Interviewer: The target is an Hsp20/alpha crystallin family protein from Symbiobacterium: MTKGHHEPPAQRAGPPVDLVRRGDRLVLLASLPGVKPSDLRVSIVGDRQVLLEGTVAYRHPLPRENLSLNERTYGPFSRTVQLPLPVDAGAVAVSFQDGVLAVDMRVRAEAVRLSWQSKEVWGGDRPR

The starting antibody Fv, with heavy chain (HC) and light chain (LC) each numbered sequentially, is: VH: EVQLVESGGGLVQPGGSLRLSCAASGFDVQVSSIHWVRQAPGKGLEWVASIYSVEGSISYADSVKGRFTISADTSKNTAYLQMNSLRAEDTAVYYCARGIGRILPYWGQGTLVTVSS VL: DIQMTQSPSSLSASVGDRVTITCRASQSIDDRLAWYQQKPGKAPKLLIYSADNLLSGVPSRFSGSRSGTDFTLTISSLQPEDFATYYCQQGYSKRLTFGQGTKVEIK

Structure prediction before any mutation:
């Protein structure tokens, strides 16, 4: 019995991230080299999660099949980063420079009763 | 491991109703997009409905708008397609799929819905 | 909605042949085009995303290309396991649309 070569993608790891806190700010840093800004979607989900979603494409003119060493991960990714503290989704600054995403969030002083909510803070469909 | 398992298909008369389920594992429906895509016997793929849980938006194909309702139950990690006022042309295998970046890397096995008198 | 016009609707080919399938979008969709392979009785499988990027594990005989709103899937040397139906799909809009499909048959 032979398994098909085209099994569903098994990629589990999303982009590597750091979380850093200073005072009432929580900053997520994500390494997203080769990701077009228009292919990246960042959302605050509830008050304690950040969703990073997008695609990593191989864009070099030399054929990908000629790689003799392949440590970069290509393809669709979806990663939910659990935050240690609740944040205010209305007080978020986002930048994406040199392949590094920075999501700077204000920590909320007190938990509030939630209905399920989310806010997109960076989207591929965003007008320029 | 990401899996999607559809259920609830069967034989139903025109004008009837049926609810399909898409049980998800290996990811959270509440932070994902789920898409229903159908395929009539011997025909191509037709997008039916999408729920983008993060944005809180839902979209339907014109052919099903007003008759079908997509929803999700995060406590059961399951999406649903409620199909009302079924017609013979709704006969198809119904797939659910998890979307990433509006491409569909993960699909269920499909469930057959037959609408005939 | 964005129309995806796929051609041909079917073709017959021999093992080792070069096969080309085209898909045209009714408007600009950037590179937001995916290709799927479907075998009878099975769910579609994603092959190519972003017009020309192979998903991990997809054989290198598959390739995609784009010229404006025209997209092409090429199989450089057809293998027995490649006899299937192929679909393009645009992901530019939240309202996804598929091409009509191309059935590749052995001859």
């Amino acid at each position: 019995m032979t398994k098909g070569h085209h099994e569903p993608p098994a990629q589990r790891a999303g982009p590597p991230v750091d979380l850093v806190r200073r005072g009432d700010r929580l900053v997520l840093l994500a390494s997203l080299p080769g990701v077009k800004p228009s292919d990246l979607r960042v959302s605050i989900v509830g008050d304690r999660q950040v969703l990073l979603e997008g695609t990593v494409a191989y864009r070099h003119p030399l054929p990908r099949e000629n790689l003799s060493l392949n440590e970069r991960t290509y393809g669709p990714f979806s990663r939910t980063v659990q935050l240690p503290l609740p944040v205010d989704a209305g007080a978020v600054a986002v930048s994406f420079q040199d392949g590094v995403l920075a999501v700077d969030m204000r920590v909320r002083a007190e938990a509030v009763r939630l209905s399920w909510q989310s806010k997109e803070v960076w989207g591929g469909d965003r007008p320029r | 491991e990401v899996q999607l398992v559809e259920s609830g298909g069967g034989l139903v008369q025109p004008g009837g109703s049926l609810r399909l389920s898409c049980a998800a594992s290996g990811f959270d429906v509440q932070v994902s997009s789920i898409h229903w895509v159908r395929q009539a016997p011997g025909k191509g793929l037709e997008w039916v409905a999408s729920i983008y849980s993060v944005e809180g938006s839902i979209s339907y194909a014109d052919s099903v708008k007003g008759r079908f309702t997509i929803s999700a139950d995060t406590s059961k990690n399951t999406a649903y397609l409620q199909m009302n006022s079924l017609r013979a042309e709704d006969t198809a295998v119904y797939y659910c799929a998890r979307g990433i970046g509006r491409i569909l890397p993960y699909w269920g096995q499909g469930t057959l819905v037959t609408v005939s008198s | 909605d964005i129309q995806m016009t796929q051609s041909p609707s079917s073709l017959s080919a021999s093992v080792g042949d070069r096969v080309t399938i085209t898909c045209r979008a009714s408007q600009s969709i950037d590179d937001r085009l995916a290709w799927y392979q479907q075998k009878p009785g099975k769910a579609p499988k994603l092959l190519i995303y972003s017009a020309d990027n192979l998903l991990s594990g997809v054989p290198s005989r598959f390739s995609g290309s784009r010229s404006g709103t025209d997209f092409t899937l090429t199989i450089s040397s057809l293998q027995p396991e490649d006899f299937a139906t192929y679909y393009c799909q645009q992901g530019y809009s939240k309202r996804l649309t598929f091409g009509q499909g191309t059935k590749v048959e052995i001859k």

Designer: All structures and effects here are computed predictions, and none has been confirmed by experiment.

Interviewer: What does HC Q30R/E55N do?

Designer: It is predicted to strengthen binding. In CDR-H1, R30 rests against target W116 just as the glutamine does. In CDR-H2, E55 sits near the like charge of target E120, whereas neutral N55 only grazes E120 and R41. Nearby, HC V31 gains contact with target L51, and HC Y52 meets target R41 and hydrogen bonds to E53, though HC I100 leaves E53. Relief of charge repulsion is a plausible reason, but the changes come together. This becomes the running best.

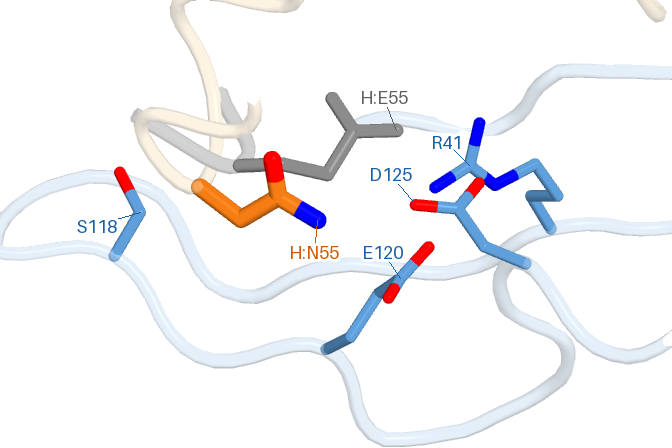
HC E55N is shown near target R41, S118, E120 and D125, with the old side chain gray, the new one orange and target residues blue. Dashes in these pictures mark polar contacts in a single prediction; the discussion ignores those that don't recur across predictions.

Interviewer: How about LC Y92E?

Designer: Predicted binding is essentially unchanged. This CDR-L3 tyrosine has no stable contact with the target, and the glutamate merely brushes target P127. LC R32 picks up a hydrogen bond to target S38, with no evident benefit. Position 92 seems peripheral, and the running best stays.

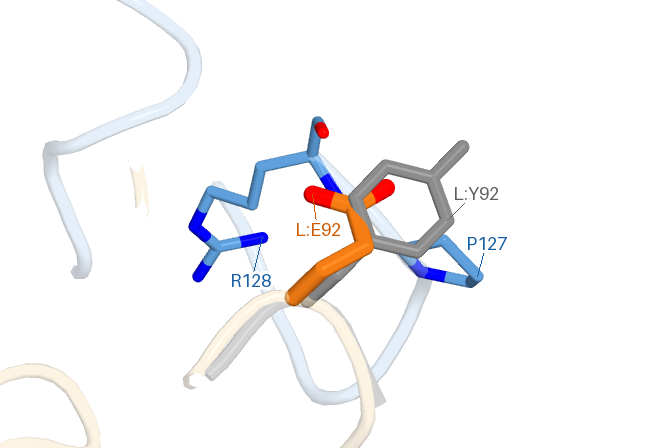
LC Y92E is shown with target P127 and R128.

Interviewer: And HC P105S/Y106L with LC Y92F?

Designer: That variant is predicted to bind more weakly. In CDR-H3, P105 lies against target P76 and Y106 against target P9. The serine trades that packing for a hydrogen bond to target Q11, the leucine makes no lasting contact, and the pose moves. LC position 92 stays clear of the target with either ring. Lost packing on the prolines may contribute, but no single change can be blamed, and none is kept.

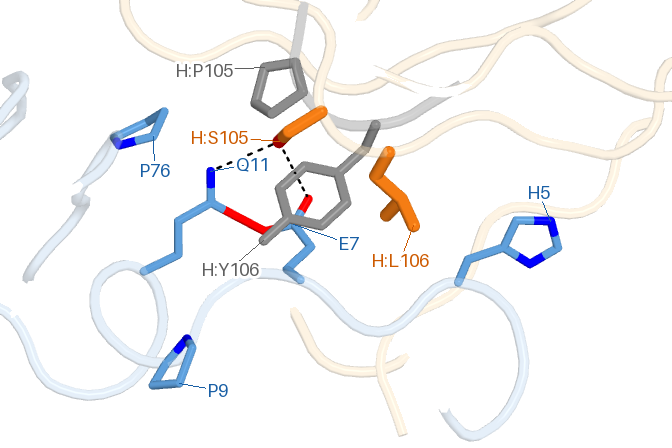
HC Y106L and P105S are shown with target H5, E7, P9, Q11 and P76.

Interviewer: What happens with HC Y52F/G101M and LC K94S?

Designer: Predicted binding is improved. G101 in CDR-H3 has no steady contact, while methionine there lies across target D39, L40, R41, E53, G54 and T55. A long, flexible, uncharged side chain can settle against backbone and the aliphatic parts of such polar residues. In CDR-H2, F52 gives up the tyrosine's hydrogen bond to target E53 and packs against R41 and L51. In CDR-L3, S94 drops the lysine's faint contact with target D125.

The pose adjusts, with LC Y49 reaching target P76 as HC P105 leaves it. The methionine's new packing is the likeliest explanation, though it is not tested alone. All three changes enter the running best.

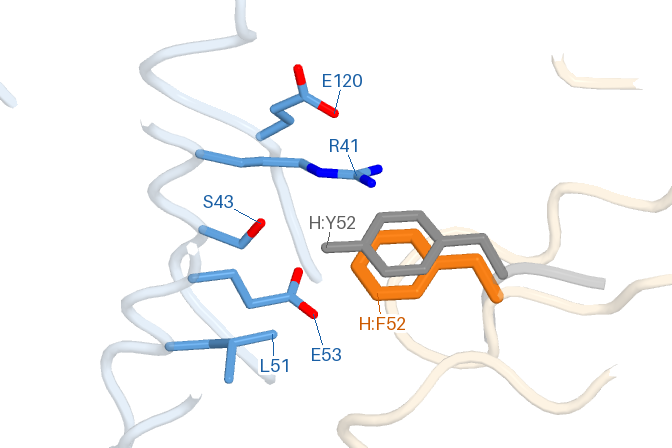
HC Y52F is shown with target R41, S43, L51, E53 and E120.

Interviewer: What comes of HC N55L with LC S50Y?

Designer: The pair is computed to be strongly unfavorable. HC L55 only skims target S43 and S118, so its nonpolar side chain finds little to bury against. In CDR-L2, S50 hardly reaches target T55, while the tyrosine presses on T55 and D39, where HC M101 already lies. The pose shifts, HC V31 loses target V45 and L51, and HC F52 loses R41. The added bulk may displace useful packing, although either change could be responsible. The running best stands.

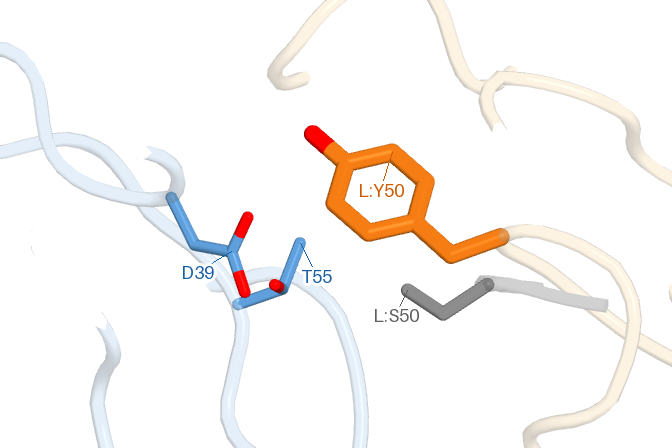
LC S50Y is shown with target D39 and T55.

Interviewer: What about reverting position 30 with HC R30Q?

Designer: The reversion is predicted to be neutral. In the running best, R30 hydrogen bonds to target Q49, while glutamine makes only glancing contact with Q49 and V45. The arginine thus seems dispensable, which points indirectly to HC E55N as the source of the earlier gain. R30 stays.

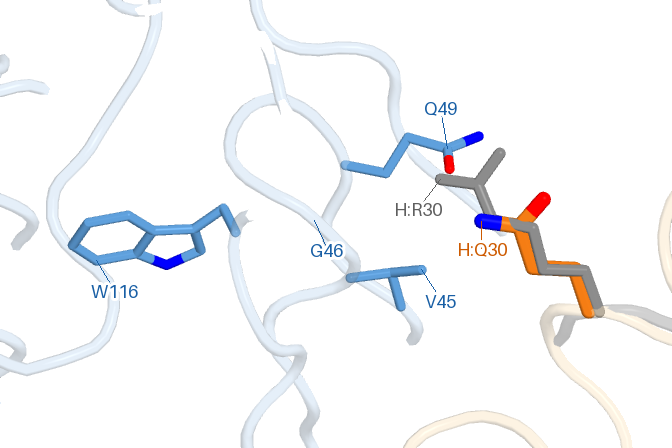
HC R30Q is shown with target V45, G46, Q49 and W116.

Interviewer: How does LC Y49N fare?

Designer: It is predicted to weaken binding. Although Y49 is a framework residue, it packs against target T55, G75 and P76 and hydrogen bonds to the backbone of V56 and G75. Asparagine offers only a hydrogen bond to T55. The pose moves, HC M101 loses target T55, and LC R32 loses its bond to the backbone of target S38. HC P105 and LC L46 close in on target P76, apparently without compensating. I infer that this site favors a broad ring with a hydrogen-bonding tip, so Y49 is retained.

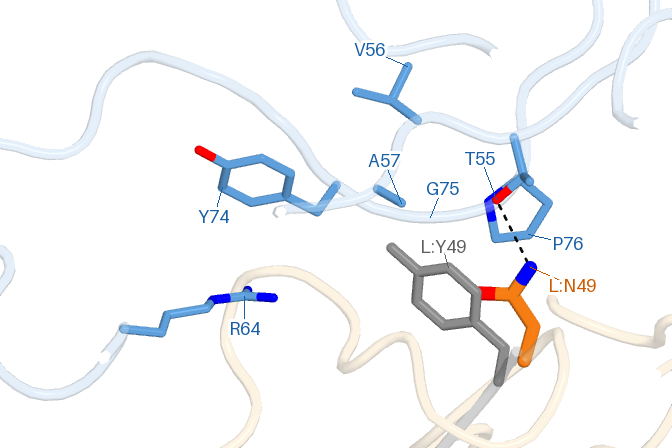
LC Y49N is shown with target T55, V56, A57, R64, Y74, G75 and P76.

Interviewer: And HC F52V/R98W?

Designer: This variant is predicted to be deleterious. F52 covers target R41 and L51, and the shorter valine makes no stable contact. In CDR-H3, tryptophan replaces R98's hydrogen bond to target S78 with packing on that serine. As the pose shifts, HC V54 leaves target V45 and LC N53 loses its bond to the backbone of target Y58. The missing ring at 52 is a reasonable suspect, but the bulky tryptophan may also matter. Neither is adopted.

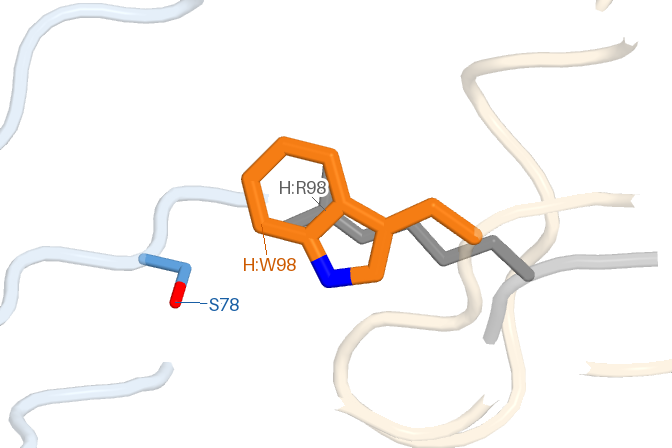
HC R98W is shown with target S78.

Interviewer: What is the effect of HC R30L with LC Y49M/Y92S?

Designer: Predicted binding is sharply reduced. HC L30 lies on target W116 instead of bonding to Q49, and LC S92 loses a marginal contact with target D125. LC M49 packs against target T55, V56, A57 and G75, but lacks the tyrosine's backbone hydrogen bonds and its contact with P76, and the pose changes. Since positions 30 and 92 tolerate other single changes, I suspect mainly position 49, where nonpolar packing alone may be insufficient. The running best is unaltered.

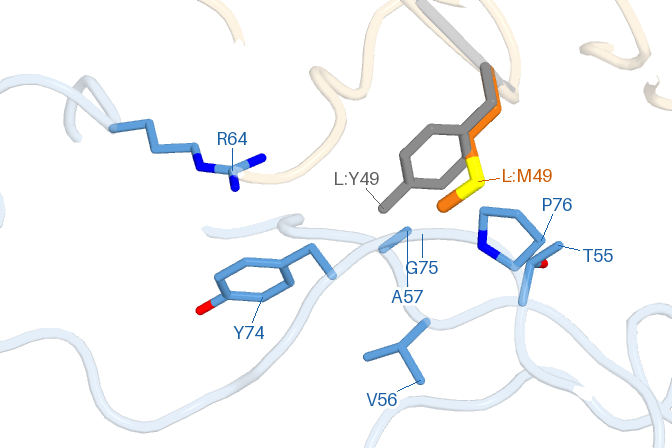
LC Y49M is shown with target T55, V56, A57, R64, Y74, G75 and P76.

Interviewer: How about HC R30I with LC R32F/Y49E?

Designer: It is predicted to bind far more weakly. No reliable pose emerges, so I can only describe what is removed: HC R30's bond to target Q49, LC Y49's packing and backbone bonds, and the CDR-L1 R32 salt bridge to target D39 and bond to the S38 backbone. Phenylalanine cannot pair with an aspartate, and glutamate poorly mimics a tyrosine ring, but their shares of the loss are unknown. The variant is set aside.

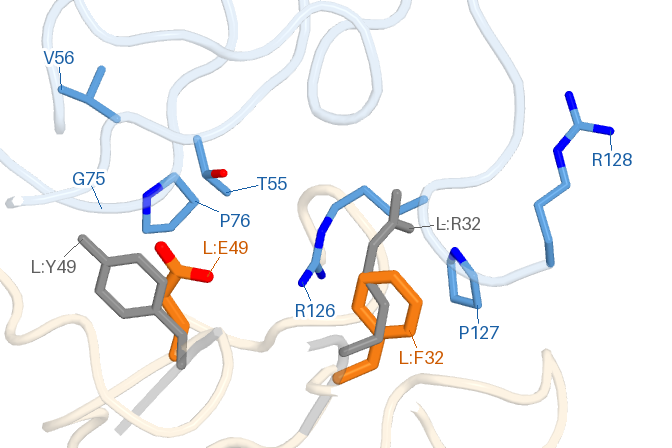
LC Y49E and R32F are shown with target T55, V56, G75, P76, R126, P127 and R128.

Interviewer: What does LC R32K do on its own?

Designer: That change is predicted to be beneficial. Lysine keeps the salt bridge to target D39 and hydrogen bonds to S38, where the arginine bonds to that residue's backbone. It also comes near the like charge of target K36, so the contacts do not clearly explain the gain. Perhaps the smaller charged group fits better here. K32 joins the running best.

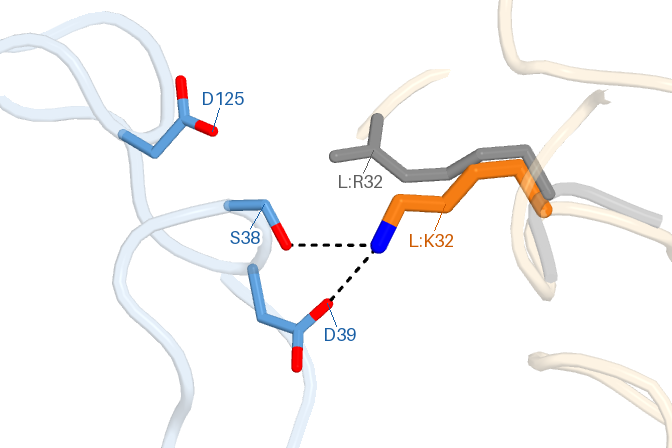
LC R32K is shown with target S38, D39 and D125.

Interviewer: And HC V31T/V54P?

Designer: Together they are predicted to be neutral. Threonine, branched like valine, preserves the CDR-H1 packing on target V45 and L51 and adds a hydrogen bond to T80. In CDR-H2, proline still touches target V45, but position 54 loses its backbone hydrogen bond to S118. These effects may cancel, or both may be small. The running best keeps its valines.

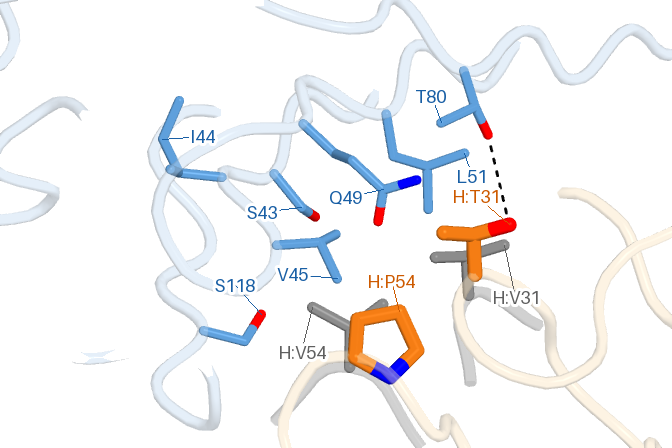
HC V31T and V54P are shown with target S43, I44, V45, Q49, L51, T80 and S118.

Interviewer: What happens with HC S33T/R98G/Y106N?

Designer: Predicted binding is about the same. In CDR-H1, T33 maintains the serine's hydrogen bond to target R41. G98 loses the bond to target S78, and N106 gives up packing on target P9 and bonds to the backbone of P9 and A10. The pose shifts, and LC L55 also leaves P9. These contacts appear expendable, which cautions against blaming the earlier losses simply on removing R98 or Y106. Nothing is carried forward.

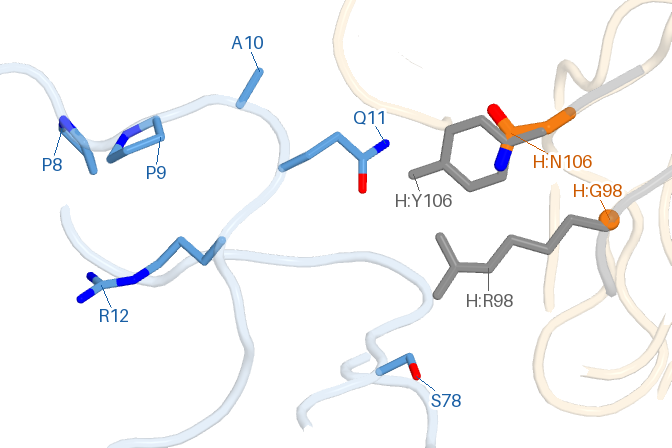
HC Y106N and R98G are shown with target P8, P9, A10, Q11, R12 and S78.

Interviewer: What about HC F52W/I100R with LC Y49I?

Designer: The combination is predicted to weaken binding greatly, and it yields no trustworthy pose. In the running best, HC F52 lies against target R41, L51 and E53, and HC I100 in CDR-H3 against target P76, F77 and S78. Tryptophan may be too large, arginine puts a charge on a largely nonpolar patch, and isoleucine lacks LC Y49's ring and hydroxyl. Any of these could contribute, and none is kept.

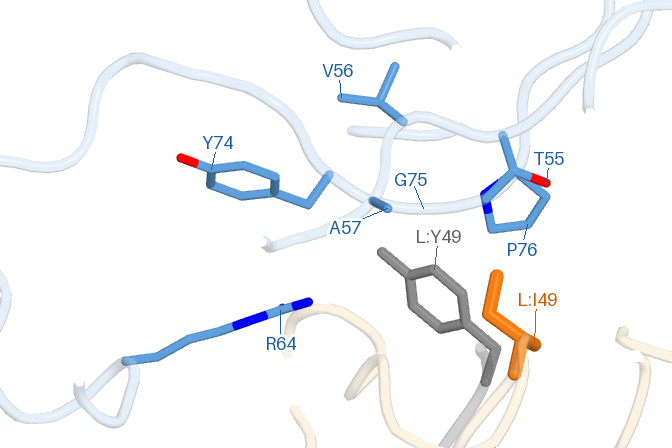
LC Y49I is shown with target T55, V56, A57, R64, Y74, G75 and P76.

Interviewer: And HC V31T alone?

Designer: It is computed to make no real difference. Threonine packs on target V45 and L51 as valine does, this time without the bond to T80, while HC R102 gains a salt bridge to target D125. Shape seems to matter more here than strict hydrophobicity, and the result suggests that HC V54P also costs little. V31 remains.

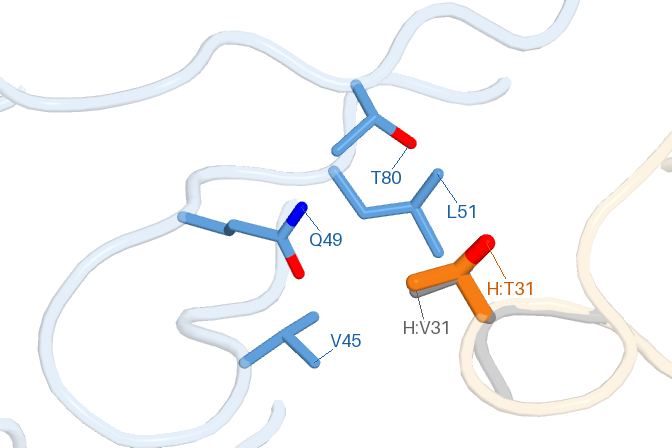
HC V31T is shown with target V45, Q49, L51 and T80.

Interviewer: Which design is best overall?

Designer: The one carrying HC Q30R/Y52F/E55N/G101M and LC R32K/K94S. It has a confidently modelled interface and is predicted to bind much more tightly than the start: VH: EVQLVESGGGLVQPGGSLRLSCAASGFDVRVSSIHWVRQAPGKGLEWVASIFSVNGSISYADSVKGRFTISADTSKNTAYLQMNSLRAEDTAVYYCARGIMRILPYWGQGTLVTVSS VL: DIQMTQSPSSLSASVGDRVTITCRASQSIDDKLAWYQQKPGKAPKLLIYSADNLLSGVPSRFSGSRSGTDFTLTISSLQPEDFATYYCQQGYSSRLTFGQGTKVEIK

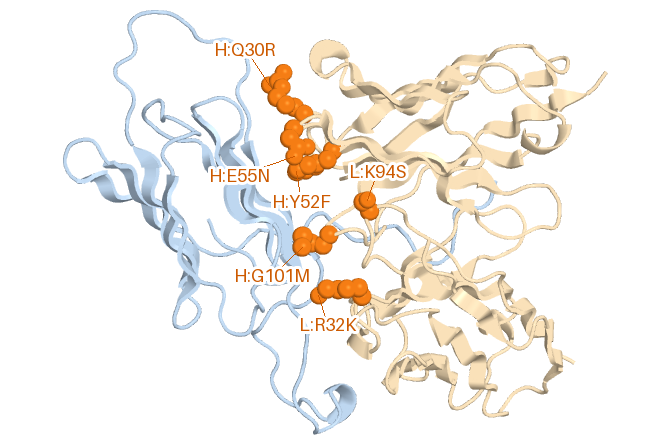
The final complex is shown with the target pale blue, the binder pale orange and side chains that differ from the start as orange spheres.

Interviewer: So what does this target want from a binder?

Designer: The predictions favor tyrosine at LC 49, packing on target T55, G75 and P76 and bonding to the nearby backbone. They also favor a positive charge at LC 32 beside target D39, with lysine ahead of arginine. With support only from combined changes, they favor methionine at HC 101 across target D39 to R41 and E53 to T55, phenylalanine at HC 52 over target R41 and L51, and a small neutral polar residue at HC 55 near target E120. Branched side chains complete the modelled interface, with valine or threonine at HC 31 on target V45 and L51, and isoleucine at HC 100 on target P76 to S78.

HC 30, 98 and 106 and LC 92 tolerate at least some replacements. The clearest thing to avoid is replacing LC Y49, since every variant that does so is predicted to bind more weakly. More tentatively, the predictions disfavor an acid at HC 55, added bulk at LC 50, a charge at HC 100, and shrinking or enlarging HC F52.